# Tuning an antibody Fv against a dynein light chain

The starting design is an antibody Fv that sits against a helix and nearby loops of a dynein light chain from Digenea, here called the target. All structures and changes in binding come from computation, not from laboratory measurement.

Target: MDEPETARIKSTDMSESMQSIAVDCCAAACERFKEERDIAKYIKNEFDKRYGGTWQCVVGKNFGCYVTHKKNHFIYFHLYLNAVLLYQADEKQQQQEHRQQHEQF

Starting design: VH: QVQLQQSGPRLVRPSQTLSLTCAISGDSITNSINILSWIRQSPSRGLEWLGRTQTGRITFNKYAVSVESRITVNPDTSRNQFTLQLNSVTPEDTALYYCARITISLDPNGEKFYWGQGTLVTVSS VL: QSALTQPASVSGSPGQSITISCTGTSSDAGSSYYFHWYQQHPDKAPKVLLYENSNRASGVSSRFSGSKSGNTASLTISGLQAEDQADYHCQSSGSDNDWVFGGGTKLTVL

The predicted pose of the binder on its target:
Amino acid sequence: MDEPETARIKSTDMSESMQSIAVDCCAAACERFKEERDIAKYIKNEFDKRYGGTWQCVVGKNFGCYVTHKKNHFIYFHLYLNAVLLYQADEKQQQQEHRQQHEQF
Amino acid sequence: QVQLQQSGPRLVRPSQTLSLTCAISGDSITNSINILSWIRQSPSRGLEWLGRTQTGRITFNKYAVSVESRITVNPDTSRNQFTLQLNSVTPEDTALYYCARITISLDPNGEKFYWGQGTLVTVSS
Amino acid sequence: QSALTQPASVSGSPGQSITISCTGTSSDAGSSYYFHWYQQHPDKAPKVLLYENSNRASGVSSRFSGSKSGNTASLTISGLQAEDQADYHCQSSGSDNDWVFGGGTKLTVL
Repeated sequence: MDEPETARIKSTDMSESMQSIAVDCCAAACERFKEERDIAKYIKNEFDKRYGGTWQCVVGKNFGCYVTHKKNHFIYFHLYLNAVLLYQADEKQQQQEHRQQHEQF
Repeated sequence: QVQLQQSGPRLVRPSQTLSLTCAISGDSITNSINILSWIRQSPSRGLEWLGRTQTGRITFNKYAVSVESRITVNPDTSRNQFTLQLNSVTPEDTALYYCARITISLDPNGEKFYWGQGTLVTVSS
Repeated sequence: QSALTQPASVSGSPGQSITISCTGTSSDAGSSYYFHWYQQHPDKAPKVLLYENSNRASGVSSRFSGSKSGNTASLTISGLQAEDQADYHCQSSGSDNDWVFGGGTKLTVL
């Protein structure tokens, strides 16, 4: 058995264990699916199950990204030819601002 | 049953290289994600993390700033072990040295932590 | 010395609850850091109790619990027992940062 392909972590605030799970989840997705959308869906669903909340995942080869995310819930990495963005948005702040605007009326 | 078995010299002369080996039995590190670390303990400084390396899909070495110019931690997955090399030792490197392993899997049972039994290393002329 | 501050000693009677604190500097204990807790009996290697702030390691009694608030992590031991007498270490952990241990806390069961 050859050594598994290593990932290149570009940016993250996840714990070391969470980063490792994200990368292995991506590897498992790549074994099952060819389409980037299906890979992203698999990763998102596994993270929803394991960690709860609503995760967002983007898979592609070359893209820029800038997102607002919940603390400790963000990773951007490369595995094989794929770039993967995985994060959970910080929706509580936006919901509070929206509710406050409604109460002013 | 997973065990971490340490080996290496117990006496090292100043300016030499301290080399320790941590052999893992009861489980293979080849097909899993492992964070492999060295920690030392002395009465004056307590527990002191020295560095870590990782097996699996994340390539990752990190060393404590206090020793980063002198330390190397190497995995050897084919022999199911990992090593510490600490160059240019002084009497202040005298300590009880531990190896440690964190195993990470997709299984929801969480992380598993293992420690070796410790090796008391004295640096003295 | 250590960037993580623990009390040097704490004590309690059997059946009581005790809490051991671990406080980092504001930059070290920020939201991007996780805390682990280890128990160490004399002449033994440390054993993990809690990882990533509050998760109990396999086989660890529910009497042990952990939390984090701001830059302070806390280990709480409820229903104190004689075998809980040991040294307790906190350790900070974060992505790509040095891991740092606190100075340790000696727990005496009276």

Numbering is sequential along each chain, and "heavy-chain" and "light-chain" always refer to the antibody. The heavy-chain loops cover the target helix from E16 to A27: I33, I58, I104 and L106 supply nonpolar contacts, while R52 forms a salt bridge with target E16. The light-chain loops meet target residues around T12 to S17, plus K71 and N72.

## 1. Heavy-chain R57Y + P108D + light-chain S31Y

How do two tyrosines and an aspartate compare with the starting residues?

Predicted binding is stronger, and this variant becomes the running best. In CDR-H2, R57 forms a salt bridge with target D24 and hydrogen bonds with E5, A7 and Y80. Tyrosine instead lies along target D24, A27, A28 and E31, where small alanines plausibly leave room for a ring. Neither heavy-chain D108 nor light-chain Y31 makes a lasting contact, but their contributions cannot be excluded.

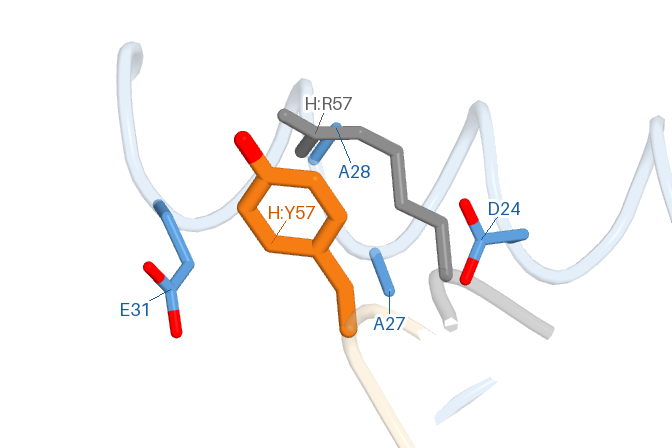
Heavy-chain R57Y by target D24, A27, A28 and E31, with the old binder overlaid on the new pose (old side chain gray, new orange, target blue). Dashes in these pictures mark polar contacts in a single prediction; some don't hold up in repeat predictions, and the text doesn't count them.

## 2. Heavy-chain G56S + I58L

What happens when both neighbours of heavy-chain Y57 change?

The variant scores below the running best. Leucine trades isoleucine's contact with target A27 for I9, Q19 and S20, while serine only grazes S20 and D24. Heavy-chain N109 loses its hydrogen bond to target R50. These contacts do not clearly explain the decline.

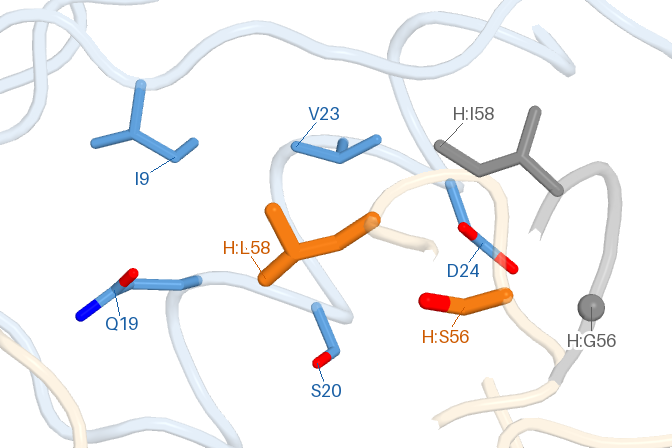
Heavy-chain G56S + I58L by target I9, Q19, S20, V23 and D24, with the old binder overlaid on the new pose.

## 3. Heavy-chain G56S + I58L + S105R

What if an arginine in CDR-H3 joins that pair?

Predicted binding is far weaker than for the running best, and the antibody cannot be placed reliably. Only S105R separates this from variant 2, implicating it in the further drop. The backbone of heavy-chain S105 hydrogen-bonds to target R50, so arginine may bring crowding and charge repulsion.

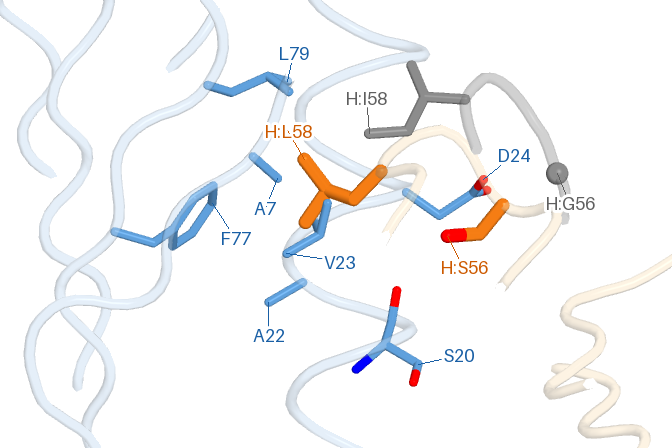
Heavy-chain G56S + I58L, overlaid on the earlier pose, near target A7, S20, V23 and D24.

## 4. Heavy-chain G56P + L106F + light-chain E52A

How does the design respond to a proline, a larger hydrophobe and one less acid?

It is predicted to bind far worse, with no dependable placement. In the running best, light-chain E52 hydrogen-bonds to target S15, which an alanine side chain cannot do. Proline may also distort CDR-H2, and phenylalanine may disturb the backbone bond from heavy-chain 106 to target R50.

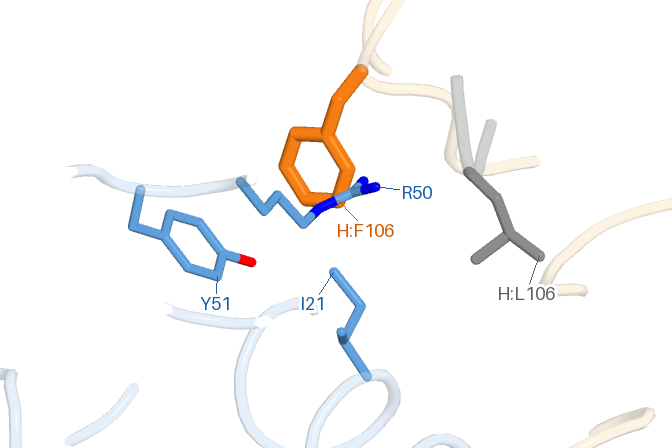
Heavy-chain L106F, overlaid on the earlier pose, near target I21, R50 and Y51.

## 5. Heavy-chain E111D + light-chain Y34L

What follows from shortening an acid and swapping tyrosine for leucine?

The modelled interface deteriorates sharply, leaving the pose uncertain. Light-chain Y34 hydrogen-bonds to target N72 and the backbone of D13 and S15, a polar setting that probably suits leucine poorly. Aspartate may also fall short of target S17, which heavy-chain E111 reaches.

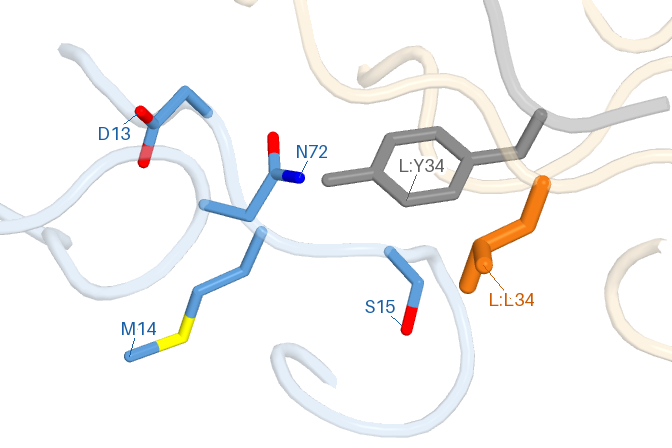
Light-chain Y34L, overlaid on the earlier pose, near target D13, M14, S15 and N72.

## 6. Heavy-chain I35V + I58R

How do valine and arginine fare in place of two isoleucines?

They are expected to reduce affinity. Arginine gains a salt bridge to target E31 but leaves V23, and valine loses isoleucine's contact with E16. The pose shifts, breaking the salt bridge from heavy-chain R52 to target E16 and hydrogen bonds to target R50. The new charge pair apparently cannot compensate.

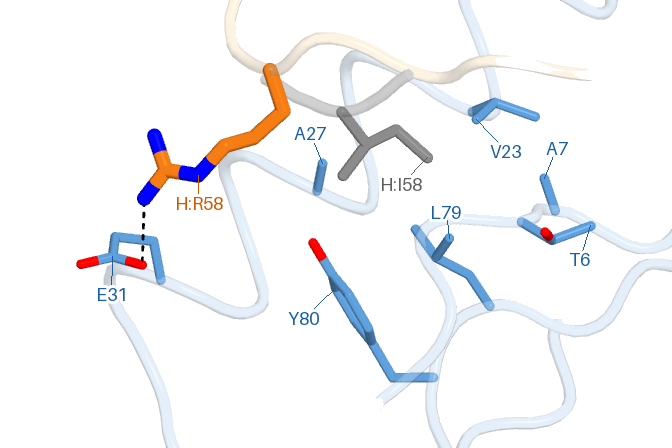
Heavy-chain I58R near target V23, A27, E31 and Y80.

## 7. Heavy-chain I58L + light-chain D98K

What does leucine do when paired with a charge reversal in CDR-L3?

This variant is predicted to bind better and becomes the running best. Leucine touches target I9, Q19 and V23 rather than V23 and A27, and heavy-chain T59 gains a hydrogen bond to target T6. Light-chain 98 has no stable contact either way, though lysine might complement the target's acidic residues at a distance. Since I58L also appears in variant 2, leucine alone cannot be credited.

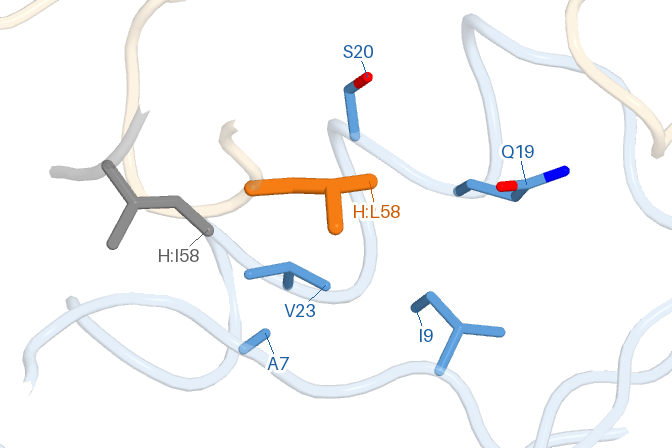
Heavy-chain I58L by target I9, Q19 and V23, with the old binder overlaid on the new pose.

## 8. Heavy-chain L106G + E111A + light-chain Y34S

What is the effect of shrinking three interface side chains?

Predicted binding is much weaker. Glycine gives up leucine's packing against target I21 and D24, making only a backbone bond to R50. Alanine loses the hydrogen bond to target S17, and serine loses most of tyrosine's contact with S15 and N72. The smaller residues probably leave too much surface uncovered.

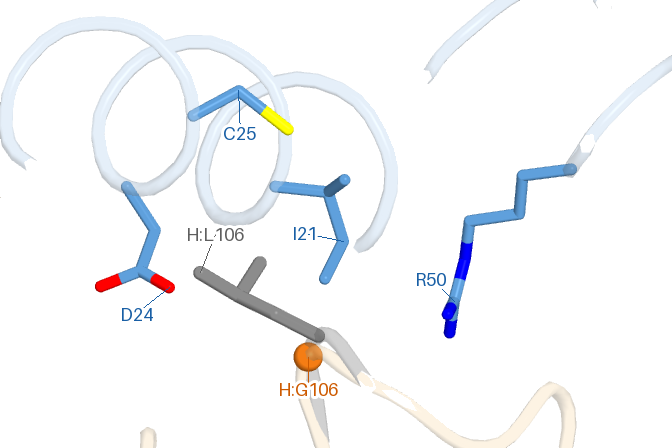
Heavy-chain L106G near target I21, D24, C25 and R50.

## 9. Light-chain Y33W + S93G

What happens when two peripheral residues change?

The variant scores far below the running best. The old residues only brush target N72 and E16, yet replacing them costs light-chain S95 its contacts with target T12, D13 and Q19. This suggests an indirect effect on loop shape.

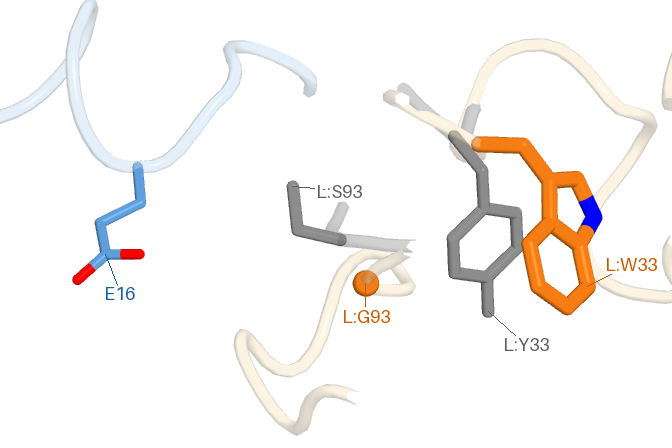
Light-chain Y33W + S93G with target E16.

## 10. Heavy-chain L106V + light-chain S95R

How do a shorter hydrophobe and a long cation compare?

They are expected to reduce affinity greatly. Valine, like glycine before it, bonds to target R50 through its backbone but misses I21 and D24. Arginine keeps none of serine's contacts with target T12, D13 and Q19, perhaps because it is too large for that spot.

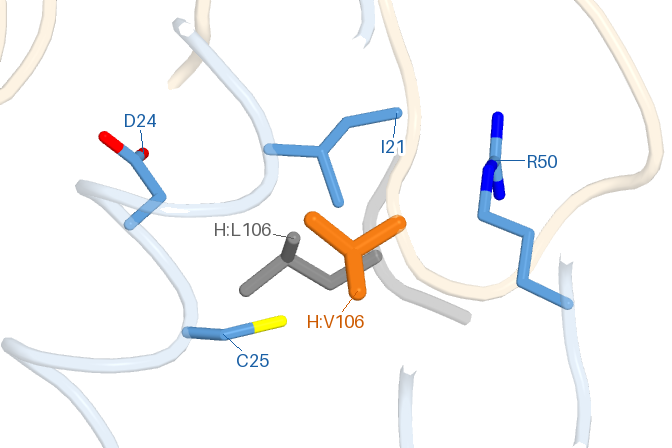
Heavy-chain L106V near target I21, D24, C25 and R50.

## 11. Heavy-chain Q54L + light-chain Y31S

What if an amide becomes nonpolar while light-chain 31 returns to serine?

The variant is predicted to bind much worse, and its placement is unreliable. Leucine cannot reproduce glutamine's hydrogen bond to target S20, a plausible cause. Light-chain Y31 only skims target K71, but its removal may matter too.

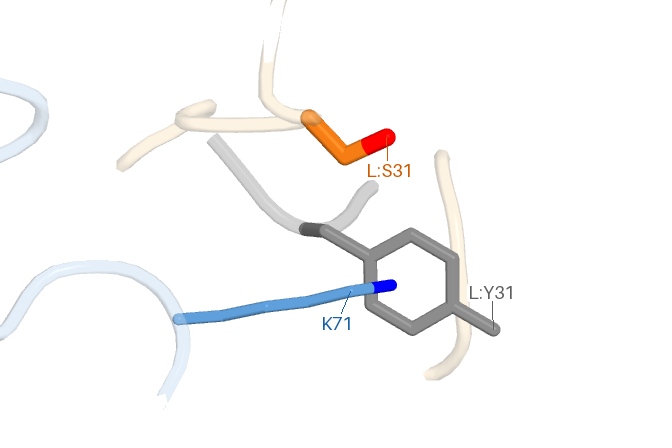
Light-chain Y31S with target K71.

## 12. Heavy-chain L58I + N109P

What comes of restoring isoleucine and placing proline in CDR-H3?

The modelled interface improves, giving a new running best. Isoleucine keeps target Q19 and V23 but drops I9, while heavy-chain Y57 trades target D24 for V23. Heavy-chain 109 has only marginal contact with target R50 before and after. The contacts offer no clear explanation, although proline might steady the loop.

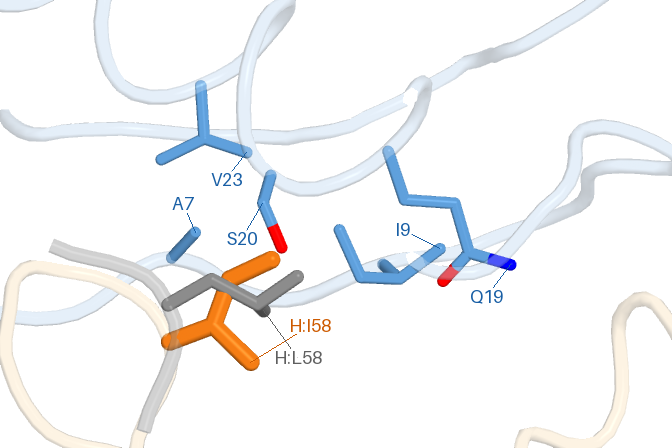
Heavy-chain L58I near target I9, Q19, S20 and V23.

## 13. Heavy-chain Q54L + Y57H + light-chain Y31S

How do the substitutions of variant 11 behave here, alongside a histidine?

Predicted binding is far weaker. Histidine preserves tyrosine's contacts with target A7, V23 and A27, so suspicion falls more on the repeated pair. The hydrogen bond from heavy-chain 54 to target S20 disappears, and light-chain S95 loses its hold on target T12 and D13.

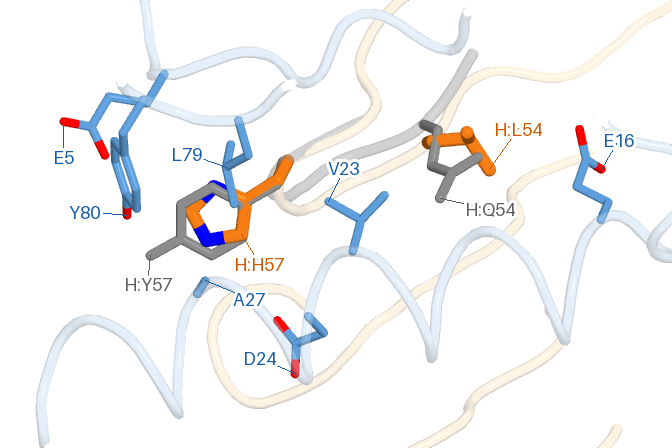
Heavy-chain Q54L + Y57H near target E16, V23, D24 and A27.

## 14. Heavy-chain Y57R + light-chain N97G

What happens when arginine returns and CDR-L3 loses an amide?

The variant scores far below the running best. Arginine forms salt bridges with target D24 and E31, but the backbone bond to A7 is lost and the pose shifts. Glycine forfeits asparagine's contact with target E16 and hydrogen bond to Q19. As in variant 6, reaching target E31 accompanies losses elsewhere.

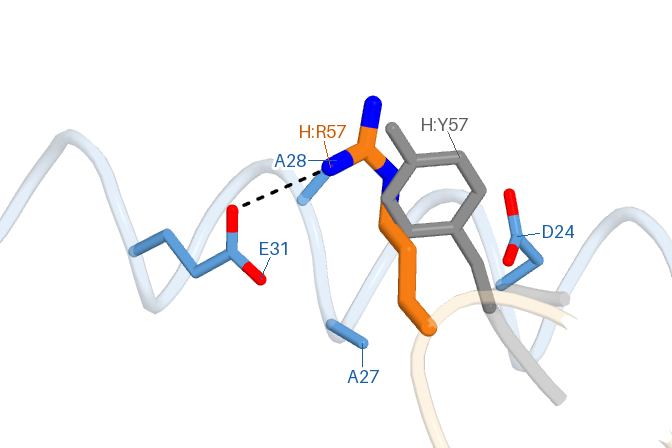
Heavy-chain Y57R by target D24, A27, A28 and E31, with the old binder overlaid on the new pose.

## 15. Heavy-chain I104Q + light-chain W99Y

What results from a more polar CDR-H3 and a smaller aromatic in CDR-L3?

The modelled interface deteriorates greatly. Glutamine retains target S17 and I21 and adds a hydrogen bond to S17, while tyrosine still bonds to E16. However, light-chain S95 loses target T12, D13 and Q19, so the tryptophan may normally support its loop. Burying an amide against target I21 could also be costly.

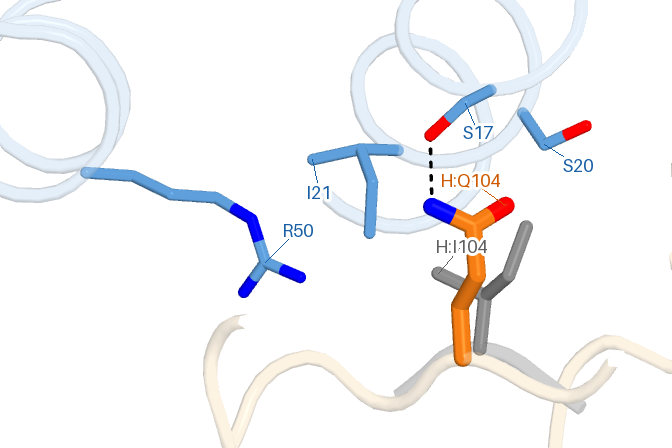
Heavy-chain I104Q near target S17, S20, I21 and R50.

## What the target wants

The overall best is variant 12, predicted to bind far better than the start and modelled with confidence. It carries heavy-chain R57Y + P108D + N109P and light-chain S31Y + D98K.

Final design: VH: QVQLQQSGPRLVRPSQTLSLTCAISGDSITNSINILSWIRQSPSRGLEWLGRTQTGYITFNKYAVSVESRITVNPDTSRNQFTLQLNSVTPEDTALYYCARITISLDDPGEKFYWGQGTLVTVSS VL: QSALTQPASVSGSPGQSITISCTGTSSDAGYSYYFHWYQQHPDKAPKVLLYENSNRASGVSSRFSGSKSGNTASLTISGLQAEDQADYHCQSSGSDNKWVFGGGTKLTVL

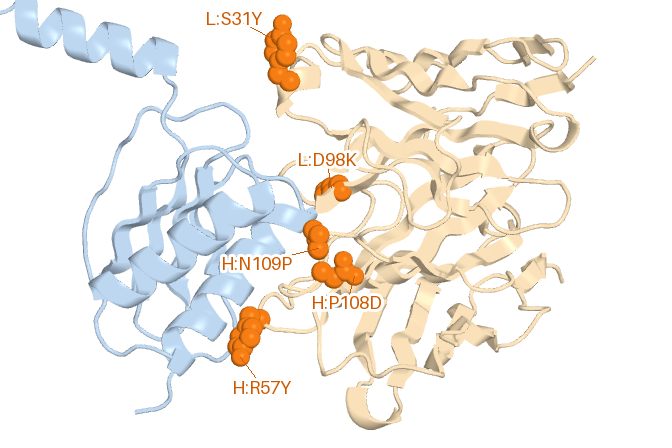
The final complex, with the target pale blue, the binder pale orange and side chains that differ from the start as orange spheres.

Because substitutions come in groups, individual preferences are inferences. Along the target helix, the predictions favor heavy-chain tyrosine at 57 against V23 and A27, isoleucine or leucine at 58 against Q19 and V23, and full-sized aliphatic residues at 104 and 106 over I21.

They also favor keeping the polar partners: heavy-chain R52 and light-chain W99 for target E16, heavy-chain Q54 for S20, heavy-chain E111 for S17, and light-chain Y34 and E52 for S15. Small, polar light-chain S95 and N97 suit the region around target Q19.

The predictions disfavor trimming these side chains, disturbing the support of CDR-L3, or placing arginine at heavy-chain 57, 58 or 105 or light-chain 95, even where it offers a new salt bridge.